Researcher: The target is a *Dyadobacter* alpha amylase C-terminal domain-containing protein: MNTEISPPSSGLQQKETALQDFLKAFMHTPASMRELQSLIEQQPDLLLGDHYWRTISQNGIDFNLPSDNDGSIGNLIAFSRISNEREVLCAINLHTQDHTAVYVTLDDSMHLSGSKMNCLYASAASPQELNVEDRNGKAVRLTVPPRGLVIYA

The starting nanobody, numbered sequentially, is: QVQLVESGGGLVQAGDSLRLSCAASGRTVFFSHVAWFRQAPGKEREFVAAISWSRGSTYYADSVRGRFTISKDNAKNTVNLRMNSLKSEDTAIYYCAAILPLMRPNPPNPEKYAYWGQGTQVTVSS

In silico complex, binder last:
Amino acid sequence: MNTEISPPSSGLQQKETALQDFLKAFMHTPASMRELQSLIEQQPDLLLGDHYWRTISQNGIDFNLPSDNDGSIGNLIAFSRISNEREVLCAINLHTQDHTAVYVTLDDSMHLSGSKMNCLYASAASPQELNVEDRNGKAVRLTVPPRGLVIYA
Amino acid sequence: QVQLVESGGGLVQAGDSLRLSCAASGRTVFFSHVAWFRQAPGKEREFVAAISWSRGSTYYADSVRGRFTISKDNAKNTVNLRMNSLKSEDTAIYYCAAILPLMRPNPPNPEKYAYWGQGTQVTVSS
């Protein structure tokens, strides 16, 4: 079953705007654009799946949607695209200098505890696999480079 | 940098057909959706038609369904709008626009579009 969270009324447009601005800047870099374009041509479902904002946690226990009030963790935006019983987890880190590491929720019904998610794209060196953990639901510990984008499935 | 350039506008008679073309220049040709919007003098910009870049699914406003056809030419990286049975109320500036990949699409919503062309004038005389 998909983890559905009501979008925060005060922050939804801000998160969408931040994501759009990030993607415009990210795709302005020719190397980044070529790599992401190649991925999407091979996996067009990244453009077609249903979009779900994902909750995050610093301690792996208290999960919330990212907000400006969370300091450096609030610079991380995570979302999944889901189609054909496949979850593709995407995350961006708006922090200019530091990696951001958080726990990120996944769909509870699509993943077995102890299964793995594989890196499909990372803008800088990142783990090839993430382990799915039980944290009152399913989650992974995700590290995102500064101003980076990672995609796992 | 991405640039969208419309072409094919002009003056035509009611009942005529016209074909608009939208070309993406620059280094990118990958979008979620590409759409046509139009704006008549004194009116708000309105949705006309959209096409999904990868799947080719099409979307039309009720006012143009059955008369207009949106299509994508992968070889030329263009999106075309064929307009048949034109009416005077189709007179407007027509804009091409694009939604970035990874964004949640809502094709009729102009706020979802990151790139906009300069527009091409279509004038339908009686």

Modeller: All structures and outcomes here are computed predictions, not measurements.

Researcher: What does p.Met103His/p.Ala114Gln do in the nanobody's CDR3?

Modeller: This mutant ranks far lower, with no reliable binding pose. Met103 originally lies against target Glu16, Leu19, Gln20 and Leu23, and Ala114 against target Gln20 and Lys24. A polar ring may fit poorly in methionine's place, or glutamine may crowd its neighbours.

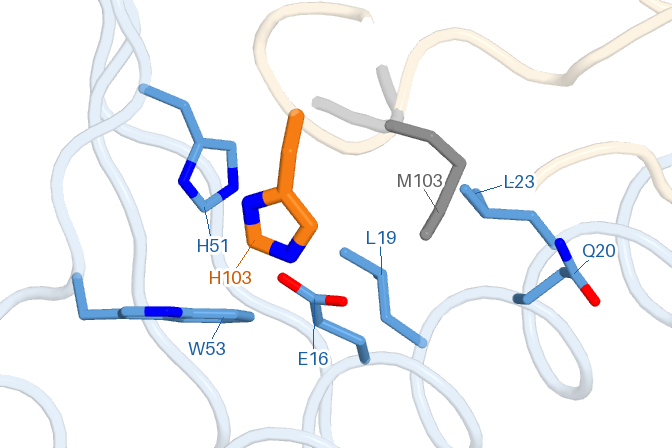
p.Met103His overlaid on the earlier pose, with the old side chain gray, the new orange, and target residues including Leu19 and Leu23 blue. Throughout, dashed lines are the polar contacts of just the one model drawn; the text follows the consensus of the predictions, so the two can differ.

Researcher: And p.Ser54Asn/p.Arg55Gly in CDR2?

Modeller: Predicted binding is essentially unchanged. Position 54 only grazes the target with either residue, while glycine gives up Arg55's contact with target Leu48. That contact seems dispensable.

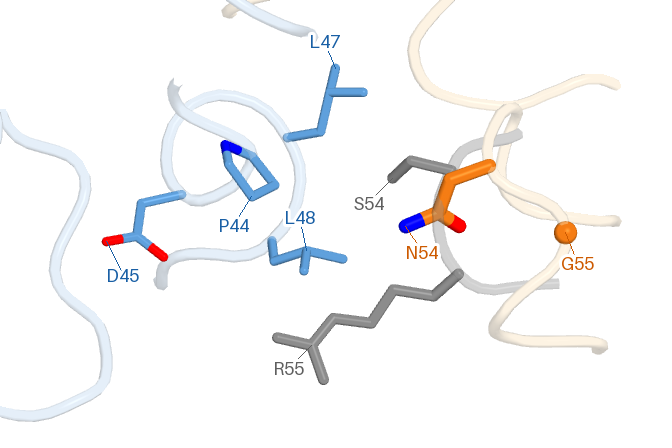
p.Ser54Asn/p.Arg55Gly near target Leu47 and Leu48.

Researcher: What about p.Arg55Lys/p.Leu102Thr?

Modeller: It is predicted to be severely damaging, leaving the pose uncertain. Lysine keeps the charge at 55, so I suspect threonine. It is shorter and more polar than Leu102, which nestles among the target's hydrophobic Leu23, Leu46 and Phe79.

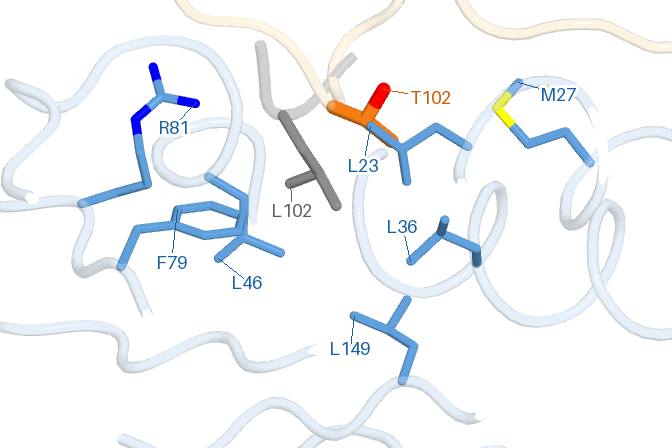
p.Leu102Thr overlaid on the earlier pose, with target Leu23, Leu46 and Phe79.

Researcher: How does p.Arg27Pro fare in CDR1?

Modeller: It ranks far lower and yields no dependable pose. Arg27 touches target Pro30 and sits near the like-charged target Arg34. Proline removes that repulsion, but it also restricts the backbone and lacks an amide hydrogen, which may distort the loop.

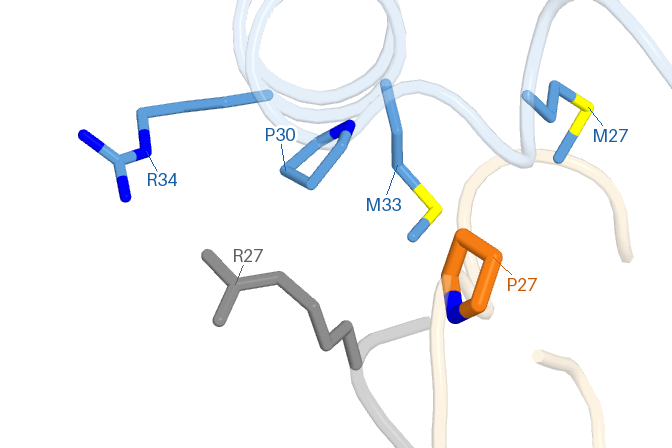
p.Arg27Pro overlaid on the earlier pose, with target Pro30 and Arg34.

Researcher: What happens with p.Leu100Trp/p.Lys112Asn in CDR3?

Modeller: The modelled interface deteriorates, and the pose shifts. The larger Trp100 keeps target Leu23 and Met27 but trades Lys24 for Met33 and Leu36. Asn112 hydrogen-bonds to target Glu16 where lysine formed a salt bridge. Binder Arg104 now pairs with Glu16 and binder Pro101's backbone bonds to target Arg81, while binder Ala114 leaves target Gln20. Tryptophan's bulk may force the rearrangement, though neither mutation is isolated.

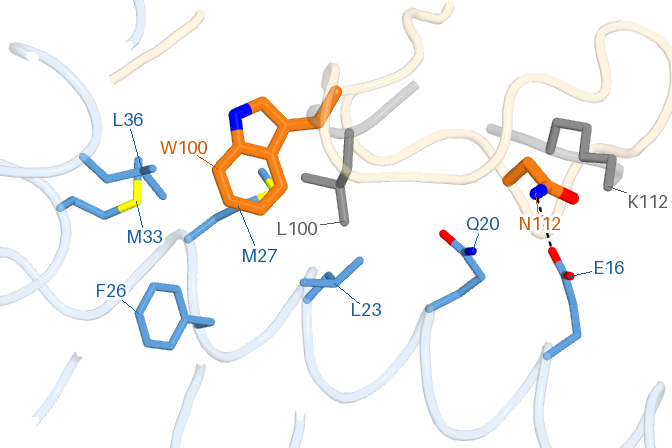
p.Leu100Trp/p.Lys112Asn with target Glu16, Leu23, Met27 and Met33.

Researcher: And p.Arg27Ala/p.Leu102Val?

Modeller: This is expected to be a much weaker binder, without a credible pose. Valine is hydrophobic but may be too short to fill Leu102's place by target Phe79. Losing Arg27's contact with target Pro30 could matter too.

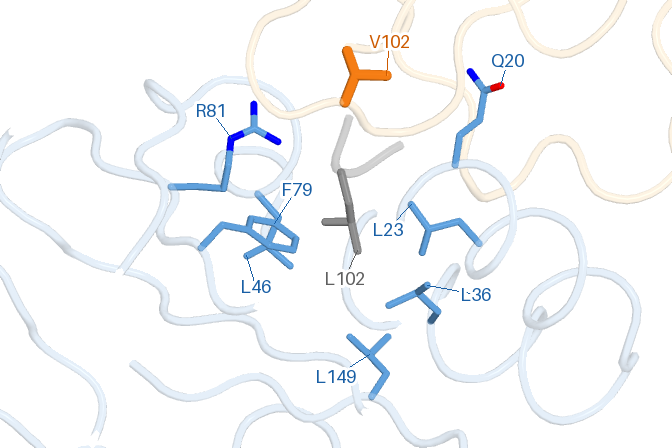
p.Leu102Val overlaid on the earlier pose, with target Leu23, Leu46 and Phe79.

Researcher: What comes of p.Leu102Glu/p.Ala114Ser?

Modeller: Predicted binding is sharply reduced, and no convincing pose emerges. Serine is a modest change beside target Gln20 and Lys24. The likelier cause is glutamate, since burying a charge against target Leu23 and Phe79 would be costly.

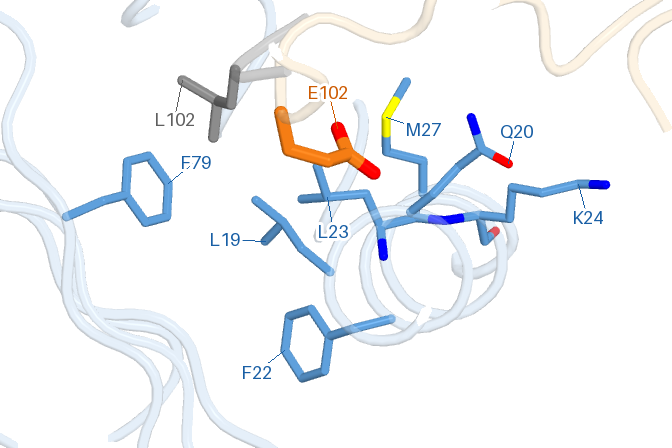
p.Leu102Glu overlaid on the earlier pose, with target Leu23 and Phe79.

Researcher: How about p.Ser52Asn/p.Pro101Leu, in CDR2 and CDR3?

Modeller: The mutant ranks higher and becomes the best design so far, so both mutations carry forward. Neither residue at 52 makes a lasting contact. Leu101 keeps proline's contacts with target Ile40 and Leu47 but loses Met27. Binder Leu102 gains target Leu47 and Leu149, and binder Arg27 meets target Met27 and escapes Arg34, though binder Leu100 leaves target Lys24. Replacing the rigid proline may let CDR3 settle better, but asparagine could contribute.

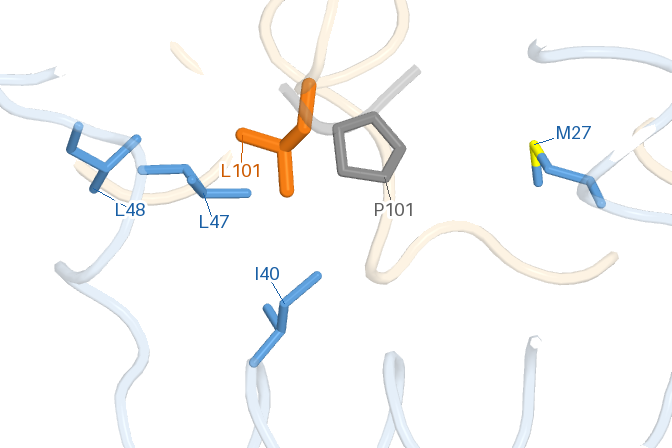
p.Pro101Leu with target Met27, Ile40 and Leu47.

Researcher: What does p.Val29Ile do in CDR1?

Modeller: It is predicted to be tolerated, with no clear gain, so valine stays. Isoleucine keeps target Gln37 and also reaches Ile40 and Glu41. Additional contact does not necessarily improve a design.

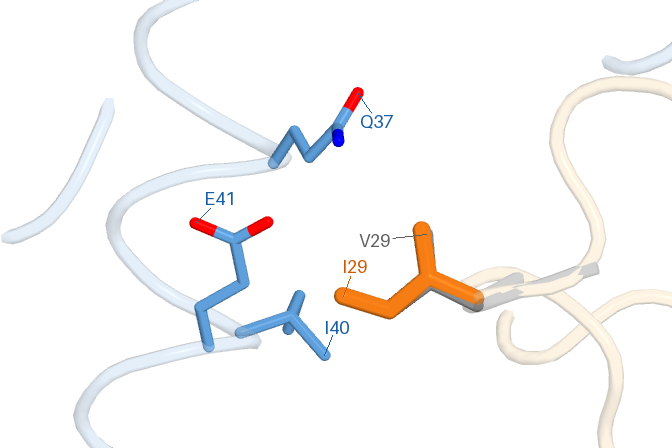
p.Val29Ile with target Gln37, Ile40 and Glu41.

Researcher: And p.Arg55Met/p.Tyr115Arg?

Modeller: That mutant ranks lower. Position 55 still touches target Leu48 and CDR3 position 115 still touches target Lys24, but binder Arg27 loses target Met27. Swapping an aromatic ring for a positive charge beside lysine is a plausible cause.

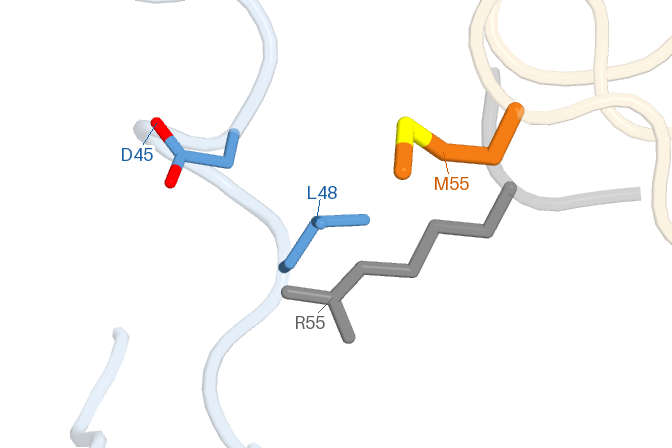
p.Arg55Met with target Asp45 and Leu48.

Researcher: What about p.Arg55Lys alone?

Modeller: Predicted binding stays about level, and arginine is retained. Lysine rests against target Leu48 just as arginine does. This supports blaming threonine in p.Arg55Lys/p.Leu102Thr, although the background now differs.

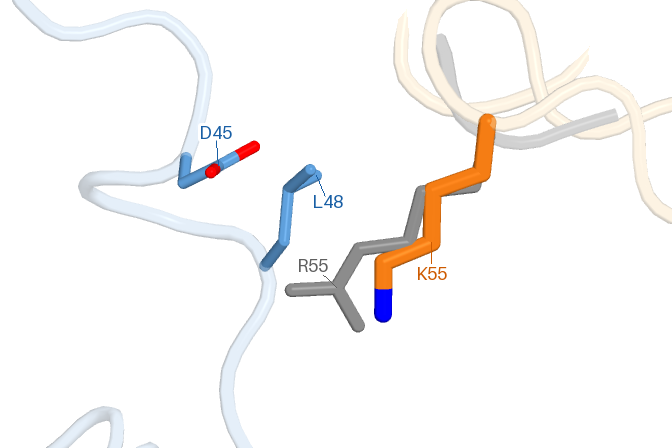
p.Arg55Lys with target Asp45 and Leu48.

Researcher: How does p.Val29Ala/p.Ala114Asp compare?

Modeller: The modelled interface deteriorates greatly. Ala29 still touches target Gln37. Asp114 keeps the backbone hydrogen bond to target Lys24 and adds a bond to Gln20, but it no longer nestles against Lys24, and binder Lys112 loses its backbone bond to Gln20. Aspartate may fit poorly so close to the helix, though these contacts do not fully explain so large a drop.

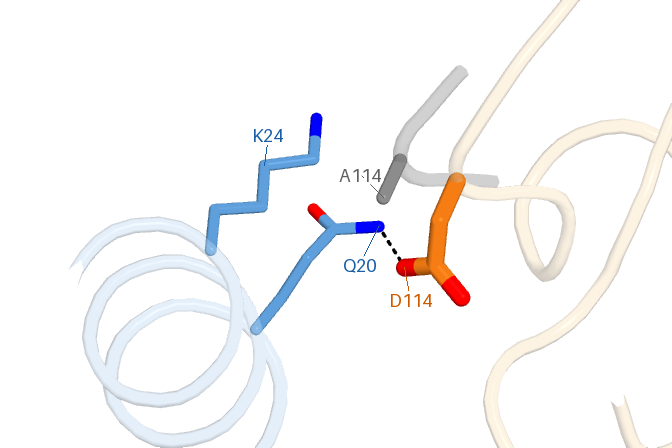
p.Ala114Asp with target Gln20 and Lys24.

Researcher: And p.Lys112Gln?

Modeller: This mutation is predicted to be advantageous and joins the best design so far. The salt bridge to target Glu16 becomes a hydrogen bond, while the backbone bond to target Gln20 remains. A neutral amide may satisfy Glu16 at a lower cost in shedding water than lysine pays.

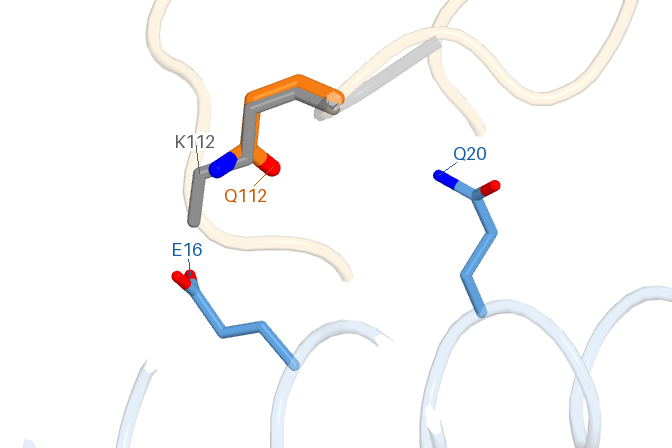
p.Lys112Gln with target Glu16 and Gln20.

Researcher: What does p.Asn106Asp/p.Ala114Gly do in CDR3?

Modeller: The modelled interface improves, and both mutations are kept. Position 106 makes no persistent contact before or after. Gly114 gives up alanine's contacts with target Gln20 and Lys24 but hydrogen-bonds to Lys24 through its backbone. Binder Tyr115 gains contact with that lysine, while binder Glu111 loses a backbone bond to Gln20. Removing the methyl group may ease the approach to the helix, although Asp106 could act indirectly.

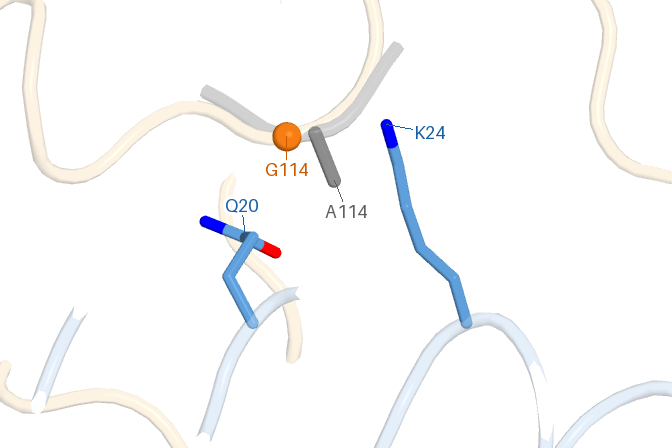
p.Ala114Gly with target Gln20 and Lys24.

Researcher: What about p.Gln112His/p.Tyr115Gln?

Modeller: Predicted binding is reduced. His112 only brushes target Glu16 and Gln20, losing both hydrogen bonds, and Gln115 scarcely reaches target Lys24, where tyrosine offers a broad ring. Either loss could account for it.

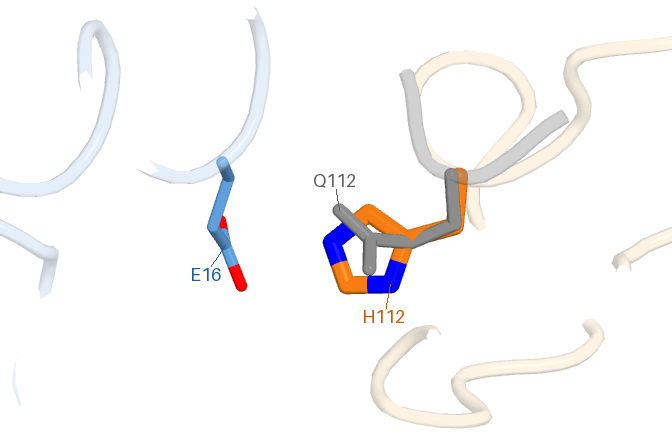
p.Gln112His with target Glu16.

Researcher: And p.Met103Leu/p.Arg104Asn in CDR3?

Modeller: It ranks far lower. Leu103 keeps target Leu19, Gln20 and Leu23 but misses Glu16. Asn104 retains target His51 while losing arginine's salt bridge to Glu16 and its contact with Trp53. Binder Leu102 and Pro105 also lose target Cys90 and His51, respectively, though binder Glu111 regains its bond to Gln20. The original pair's length and arginine's charge probably help seat the loop.

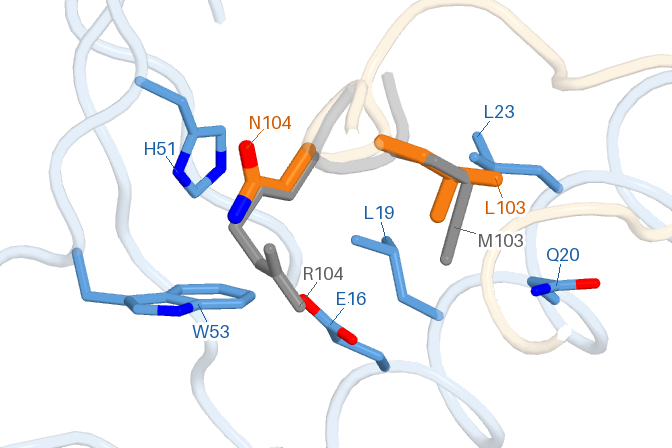
p.Met103Leu/p.Arg104Asn with target Glu16, Leu23, His51 and Trp53.

Researcher: How does p.Phe30Gln/p.Ser54Gly fare?

Modeller: It is expected to be a far weaker binder, with no trustworthy pose. Phe30 in CDR1 covers target Met27, Met33, Leu36, Gln37 and Ile40, a largely hydrophobic patch that glutamine would suit poorly. Ser54 merely skims target Pro44 and Leu48, so losing the ring is the likelier cause.

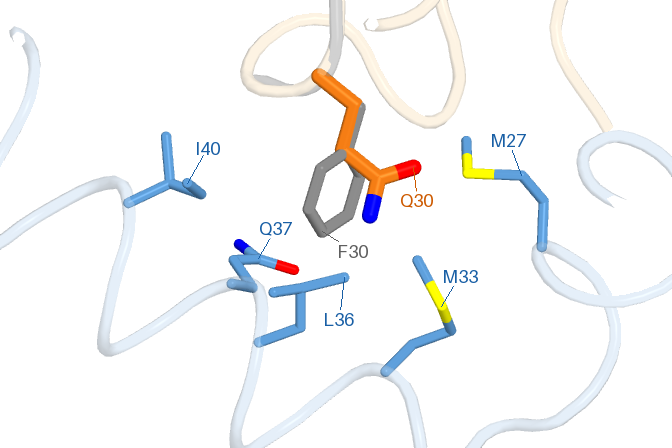
p.Phe30Gln overlaid on the earlier pose, with target Met27, Met33, Leu36 and Ile40.

Researcher: And p.Asn52Ile/p.Arg55Tyr?

Modeller: Predicted binding is about the same, so neither mutation is kept. Ile52 makes fuller contact with target Leu48, while Tyr55 nearly leaves it and loses the salt bridge arginine now makes with target Asp45. Binder Ser54 bonds to target Pro44's backbone and binder Leu100 regains target Lys24, but binder Phe30 loses target Ile40. These changes may offset each other.

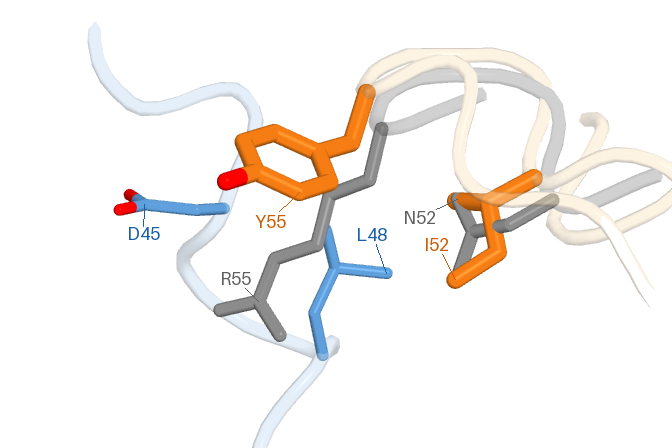
p.Asn52Ile/p.Arg55Tyr with target Asp45 and Leu48.

Researcher: Which design is best overall?

Modeller: It is p.Ser52Asn/p.Pro101Leu/p.Asn106Asp/p.Lys112Gln/p.Ala114Gly, which ranks far higher than the start and has a confidently predicted interface: QVQLVESGGGLVQAGDSLRLSCAASGRTVFFSHVAWFRQAPGKEREFVAAINWSRGSTYYADSVRGRFTISKDNAKNTVNLRMNSLKSEDTAIYYCAAILLLMRPDPPNPEQYGYWGQGTQVTVSS

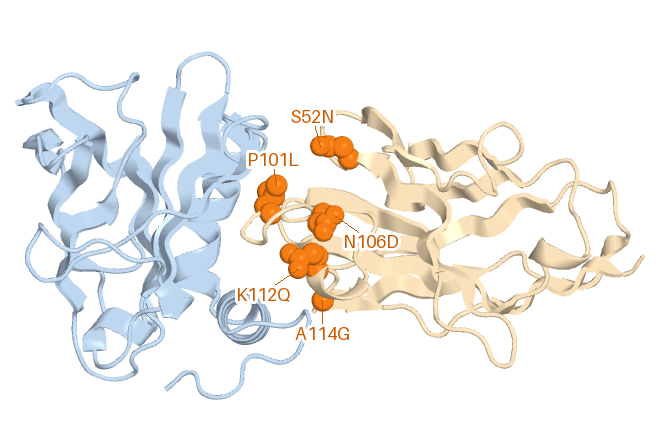
The final complex, with the target pale blue, the binder pale orange and the changed side chains as orange spheres.

Researcher: What does this target want from a binder?

Modeller: The predictions favor a hydrophobic centre supplied by CDR3 and CDR1. Binder Leu102 sits among target Leu23, Leu47, Phe79, Cys90 and Leu149, flanked by binder Leu100, Leu101 and Met103, while binder Phe30 covers the patch around target Met33 and Leu36.

Around that centre, they favor binder Arg104 and Gln112 engaging target Glu16, tiny Gly114 and aromatic Tyr115 beside target Lys24, and Arg27 against target Met27. Position 55 in CDR2 is comparatively permissive.

They argue against proline at 27, shorter or polar residues at 102, a polar replacement for Phe30, shortening 103 and 104 together, tryptophan at 100 and aspartate at 114. Apart from proline at 27, these warnings are inferred from paired mutations.